Binder design against a Eubacteriales phosphotyrosine phosphatase domain

A phenylalanine on one of the target's helices is the landmark of this site, with a tyrosine and a glutamate on the same helical face and an isoleucine-rich loop nearby. The target is a phosphotyrosine protein phosphatase I domain-containing protein from Eubacteriales, possibly just one domain of it. Structures and outcomes alike come from computational prediction, and none is measured.

Target sequence: MNILFVCTVNTCRSVMAEAIFNKIESENLIIAKSAGISIIKGSVVTENAAMEILNDLNIDIRGREAISINEDKLRDSDLVLTMTNYSREFIKENFPKYKEKIFSICEYAGVSGEILDPYGSSISVYEKIYRKLKGLMPIVLDKIKEEGRA

Starting binder, a helical miniprotein of 66 residues: NEDERFLRRTKRLYRFYKKNGGDSATAEAFKEAIKEFAKTGDRKAFWEALQEASQENPDIIRKFFQ

The predicted pose of the binder on its target:
């Protein structure tokens, strides 16, 4: 089973989500990947995001290149989780064939709110986003198992 | 329908890009992509314009999508 986490540029939020999910899903039955709606070619994971992942998960992803969404990635995913409601609606409108598998992460987890872009913010904002995503991932995993997706 | 929502959101992106200091060439690419979609239903020109906008003015695109 494949999950795709999506943010705008794939250098922070969706990369954090991918790393956290793959760390807690220890059976390798569900595999997370991540992509961006519109990336800068050759851009890489931000230092702040990479350091949160390294410090918490002991995984060094510095230099990880951003990856753009496309129809193939949406087709090959069983579930697509966006960071914001705006991105969810945007992807549904651009790829209506796949709309039934597209949710925001907070919507899917059954909690209110969104995961807004931390760009230009202090390191403490990146840490708060990381902690919020880390809290959501067990809920996402449990819901996937409850729905029989895995 | 999804085509109508796509067109509405794409026009909003075009206006937002211009209003926030986006370059003329990319703004024209969005405008042409809107016309192409209205004629053919093809979204390819829009995705090309969006990719160009992310290279030229990434902060505008990040602000639009949050």
């Amino acid at each position: 089973m494949n999950i795709l986490f999506v943010c705008t540029v794939n250098t922070c939020r969706s990369v954090m989500a991918e790393a956290i999910f793959n760390k807690i899903e220890s059976e390798n039955l569900i595999i997370a990947k991540s992509a961006g709606i519109s990336i800068i070619k050759g851009s890489v994971v931000t230092e702040n995001a990479a350091m949160e992942i390294l410090n918490d998960l002991n995984i060094d992803i510095r230099g990880r290149e951003a990856i753009s969404i496309n129809e193939d990635k949406l087709r090959d995913s069983d579930l697509v989780l966006t960071m914001t409601n705006y991105s969810r609606e945007f992807i549904k409108e651009n790829f209506p064939k796949y709309k039934e598998k597209i949710f925001s992460i907070c919507e899917y987890a059954g909690v209110s709110g969104e995961i807004l872009d931390p760009y230009g913010s202090s390191i403490s904002v990146y840490e708060k986003i990381y902690r919020k995503l880390k809290g959501l991932m067990p809920i996402v995993l449990d819901k996937i198992k409850e729905e029989g997706r895995a | 329908n999804e085509d109508e929502r796509f067109l509405r959101r794409t026009k909003r992106l075009y206006r937002f890009y211009k209003k926030n200091g986006g370059d003329s060439a990319t703004a024209e690419a969005f405008k042409e992509a809107i016309k192409e979609f209205a004629k053919t239903g093809d979204r390819k020109a829009f995705w090309e314009a969006l990719q160009e906008a992310s290279q030229e003015n990434p902060d505008i695109i990040r602000k639009f999508f949050q």

The landmark is the target's Phe90, which the binder meets with its first, third and fourth helices. Each round makes one replacement in the incumbent, the best binder so far, and is judged against it.

Round 1 puts asparagine in place of Phe65, which packs from the binder's fourth helix against the target's Thr8, Ile37, Tyr86 and Phe90. The variant comes out far behind in the prediction. It has no reliable pose, probably because a small polar amide cannot fill this largely nonpolar hollow.

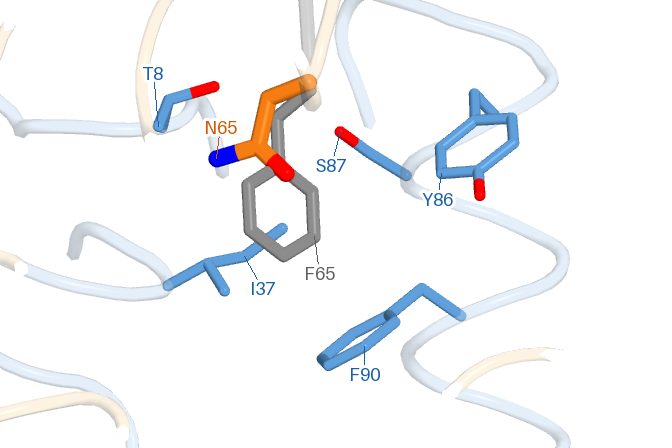
Asparagine (orange) in place of Phe65 (gray), laid onto the earlier design's pose, with target residues including Ile37, Tyr86 and Phe90 in blue. Throughout, dashed lines are the polar contacts of just the one model drawn; a bond that most other predictions lack is treated as absent in the text.

Round 2 tries glutamate in place of Leu50, a third-helix residue that lies against the target's Ser38 and Phe90 and hydrogen-bonds to Ser38 through its backbone. This is predicted to weaken binding greatly. The complex cannot be placed with confidence, and the likely cause is the cost of burying a charge beside an aromatic ring.

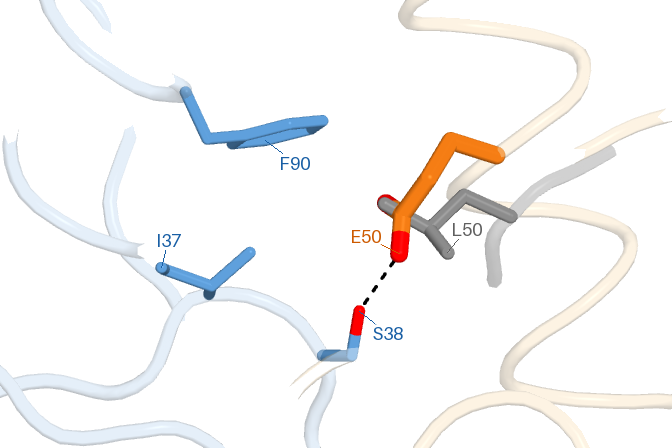
Glutamate in place of Leu50, with the target's Ile37, Ser38 and Phe90.

Round 3 has arginine in place of Lys39, on the binder's second helix and without a lasting target contact. The prediction is essentially unchanged. Arginine keeps the charge and likewise finds no partner.

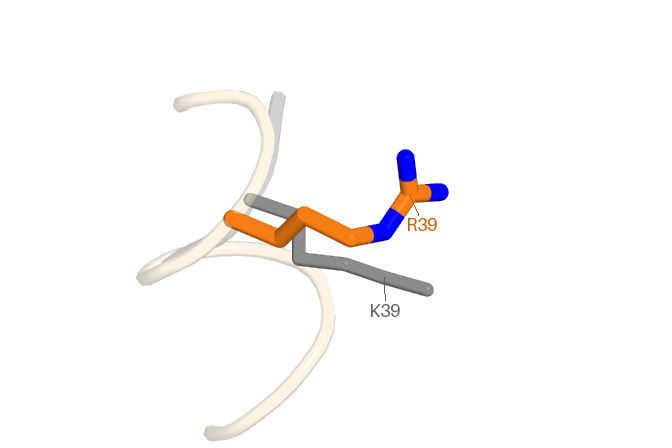
Arginine in place of Lys39, with no target residue near enough to draw.

In round 4, serine goes in place of Asp42, a binder loop residue that stays clear of the target. The two designs come out level. Serine also makes no steady contact, so this charge seems to matter little.

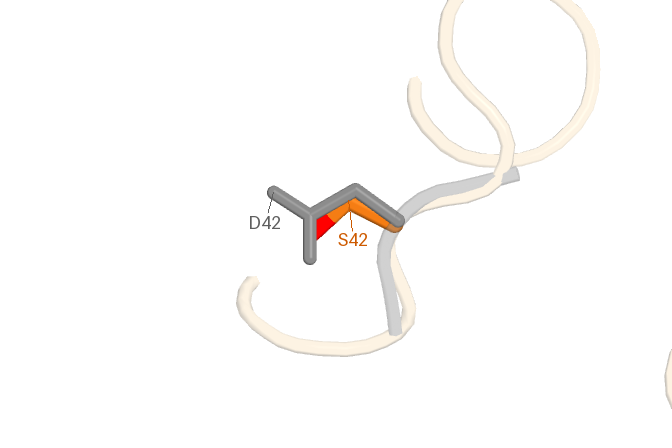
Serine in place of Asp42, with no target residue within drawing range.

Round 5 tests tryptophan in place of Phe65, the ring against the target's Thr8, Ile37, Tyr86 and Phe90. It comes out behind in the prediction. Tryptophan keeps those neighbors and adds a hydrogen bond to the target's Ser38, but the binder's Leu50 and Ser54 lose theirs to that serine. Despite some new packing elsewhere, the larger ring seems to disturb a fit that suits phenylalanine.

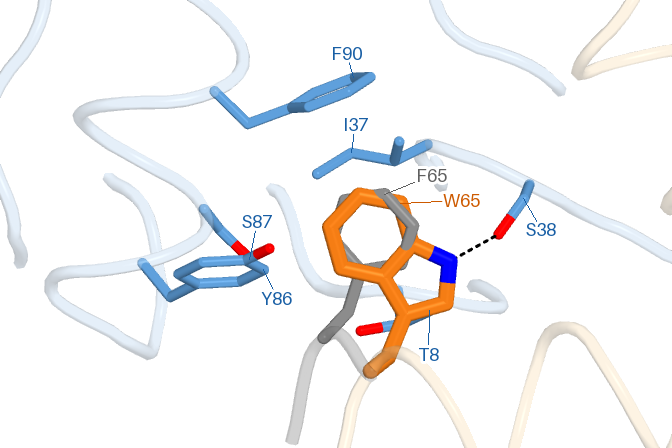
Tryptophan in place of Phe65, with target residues including Ile37, Ser38, Tyr86 and Phe90.

Round 6 puts glutamine in place of Glu2, which rests on the target's Pro96 from the first helix and forms a salt bridge with its Lys99. Predicted binding holds steady. Glutamine keeps the proline contact without the salt bridge, suggesting that this ion pair adds little.

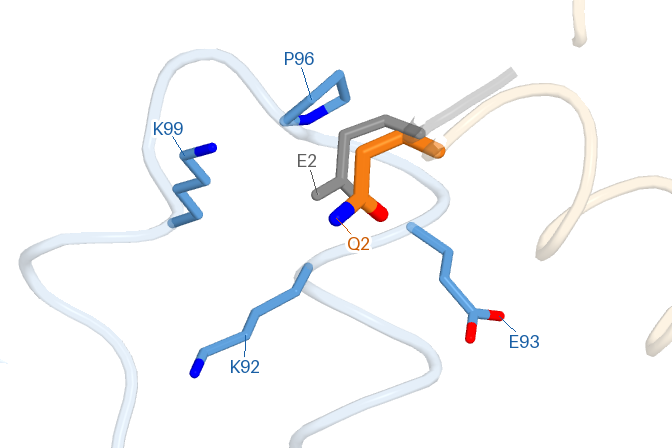
Glutamine in place of Glu2, with target residues including Pro96 and Lys99.

Round 7 brings leucine in place of Tyr14, a first-helix residue with no steady hold on the target. The replacement is predicted to strengthen binding, and the variant becomes the incumbent. Leucine makes no steady contact either, though the binder's Arg43 now reaches the target's Pro96. The contacts do not really explain the gain; better packing among the binder's own helices is one possibility.

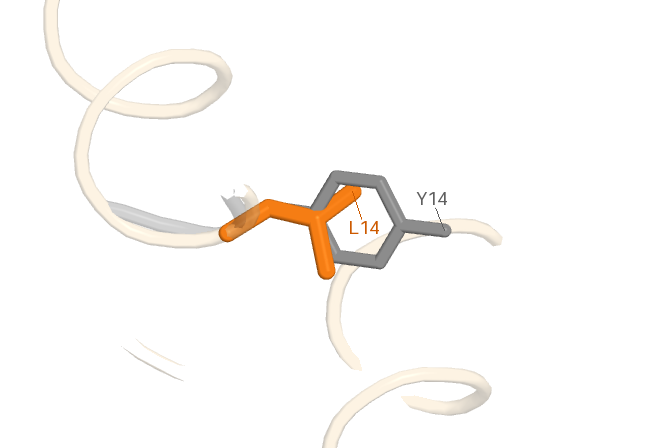
Leucine in place of Tyr14, with no target residue close enough to show.

Round 8 tries isoleucine in place of Phe46, which leans on the target's Phe90 from the third helix. The variant falls behind in the prediction. Isoleucine loses touch with the target, and the binder's Arg9 and Trp47 lose hydrogen bonds to the target's Tyr86 and Asn94, respectively. The shorter, branched side chain probably lacks the reach of the ring.

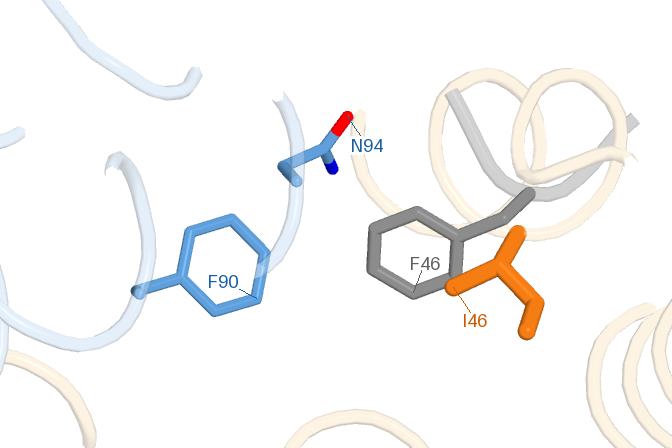
Isoleucine in place of Phe46, with the target's Phe90 and Asn94.

Round 9 has histidine in place of Phe64, a fourth-helix residue packed against the target's Tyr86. It comes out ahead in the prediction and takes over as incumbent, keeping Leu14. Histidine still packs on the tyrosine and now hydrogen-bonds to it, while the binder's Arg9 gives up its own bond there. A polar ring plausibly suits a partner that offers both an aromatic face and a hydroxyl.

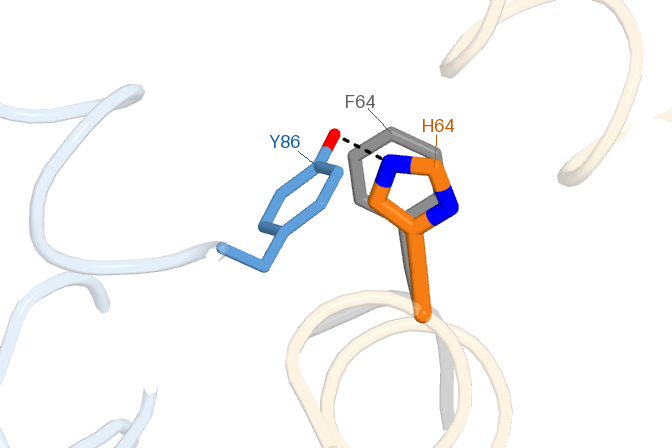
Histidine in place of Phe64, with the target's Tyr86.

In round 10, threonine goes in place of Arg9, which stretches from the first helix across the target's Tyr86, Phe90 and Glu93, forming a salt bridge with the glutamate. The prediction stays about even, so arginine remains. Threonine touches both rings and hydrogen-bonds to Glu93, while the binder's Leu13 gains contact with Phe90, which may compensate.

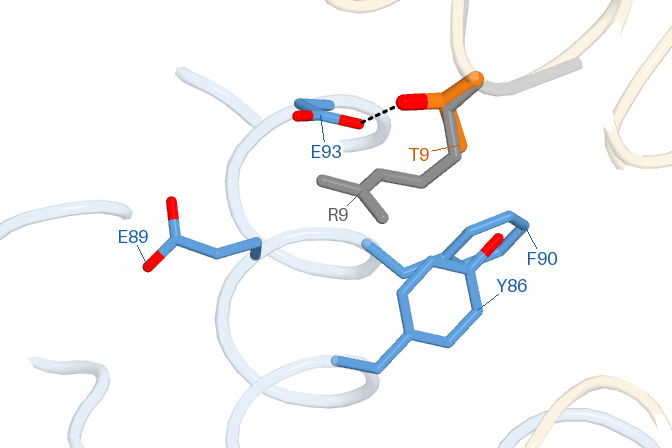
Threonine in place of Arg9, with the target's Tyr86, Glu89, Phe90 and Glu93.

Round 11 tests aspartate in place of His64, which both packs on and hydrogen-bonds to the target's Tyr86. The predicted result is much weaker binding. Aspartate keeps a hydrogen bond but loses the packing, and new contacts from the binder's Arg12 to the tyrosine do not rescue it. Since phenylalanine and histidine both fare better, the ring probably matters, and the negative charge may add a penalty.

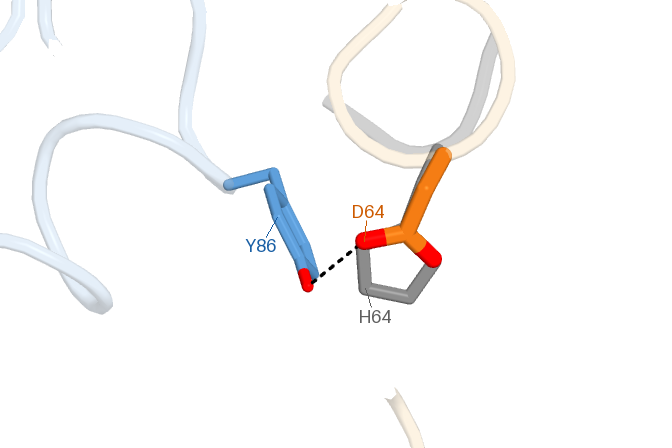
Aspartate in place of His64, with the target's Tyr86.

Round 12 puts valine in place of Leu50, the binder residue against the target's Ser38 and Phe90. The variant comes out behind in the prediction. The backbone hydrogen bond to Ser38 survives, but the side chain packs on neither residue. Valine is nonpolar yet apparently too short, and it is also less suited to a helix.

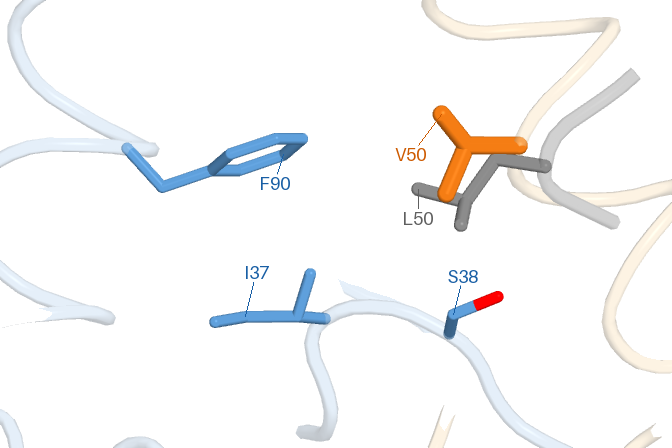
Valine in place of Leu50, with the target's Ile37, Ser38 and Phe90.

Round 13 tries phenylalanine in place of Leu50, again at the contact with the target's Ser38 and Phe90. It comes out far ahead in the prediction and becomes the incumbent, retaining Leu14 and His64. The ring packs on both residues and extends to the target's Ile37, which the binder's Trp47 no longer touches. The backbone bond to Ser38 goes, as does the hydrogen bond from Trp47 to the target's Asn94, while the binder's Gln51 gains one to the Ile37 backbone. With valine behind leucine and phenylalanine ahead, fuller nonpolar packing is the likely reason.

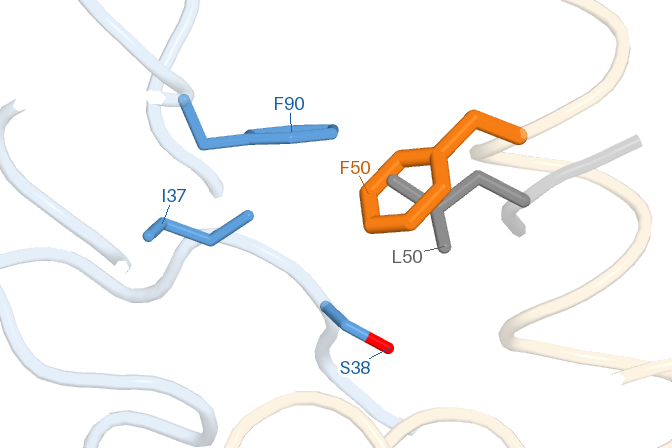
Phenylalanine in place of Leu50, with the target's Ile37, Ser38 and Phe90.

Round 14 has lysine in place of Arg5, which lies against the target's Glu93 from the first helix. Neither design pulls ahead. Lysine makes the same contact, as might be expected of another long, positive side chain.

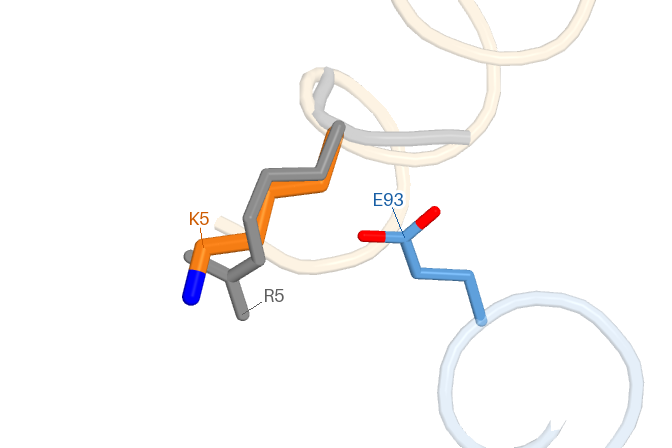
Lysine in place of Arg5, with the target's Glu93.

Round 15 brings leucine in place of Arg9, which touches the target's Tyr86 and Phe90 and pairs with its Glu93. Predicted binding hardly moves. Leucine packs on the target's Glu89 and Glu93, while the binder's Arg5 takes up the salt bridge and its Arg12 and Leu13 reach Tyr86 and Phe90, respectively. As with threonine, neighbors appear able to cover for the arginine.

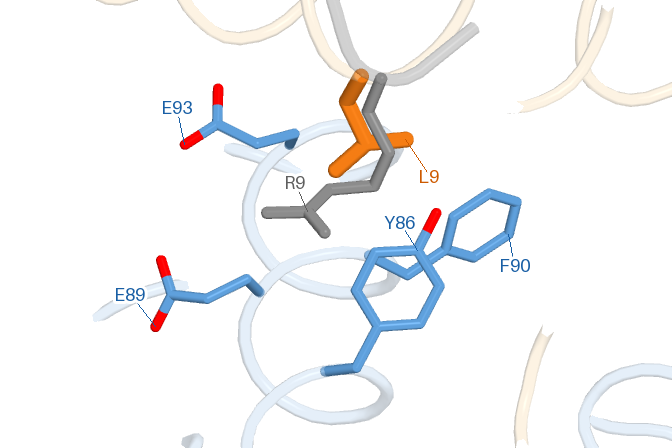
Leucine in place of Arg9, with the target's Tyr86, Glu89, Phe90 and Glu93.

Round 16 puts leucine in place of Lys31, a second-helix residue with no regular target contact. The prediction is a draw, and the incumbent stays. Leucine also remains off the interface, which probably explains the indifference.

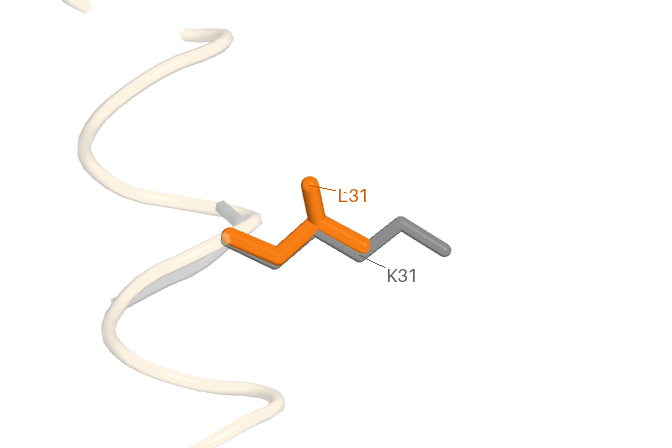
Leucine in place of Lys31, with no target residue near enough to appear.

The best design is the one from round 13, with leucine in place of Tyr14, phenylalanine in place of Leu50 and histidine in place of Phe64. It comes out far ahead of the start in the prediction, and its interface is modelled with confidence.

Final binder: NEDERFLRRTKRLLRFYKKNGGDSATAEAFKEAIKEFAKTGDRKAFWEAFQEASQENPDIIRKHFQ

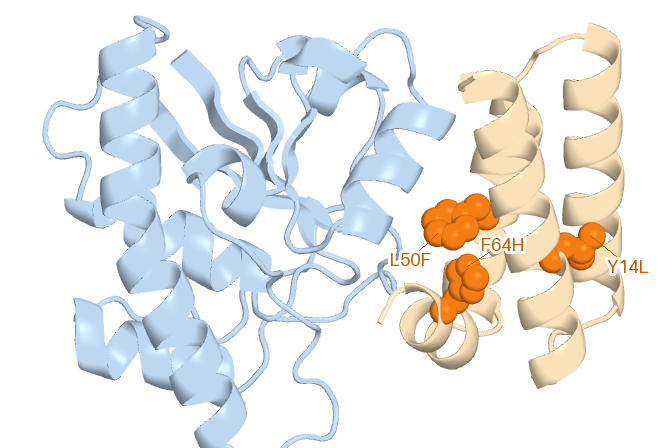
The whole final complex, with the target pale blue, the binder pale orange and the side chains that differ from the start as orange spheres.

The predictions favor a binder that surrounds the target's Phe90 and Ile37 with aromatic rings. Phenylalanine is the preferred side chain among those tried at binder positions 46, 50 and 65. Position 64 does best with histidine, which can both pack on and hydrogen-bond to the target's Tyr86. Leucine is favored over tyrosine at position 14, for reasons that remain unclear. The binder's Trp47, Ser54, Gln55 and Arg62 also contact the target, but their importance is untested.

The predictions count against shorter branched side chains at binder positions 46 and 50, glutamate at 50, aspartate at 64, and either asparagine or the bulkier tryptophan at 65. A hydrogen bond alone is not expected to make up for lost packing. Binder positions 2, 5 and 9, facing the target's Glu93 and Lys99, tolerate the replacements tried, as do the noncontacting positions 31, 39 and 42.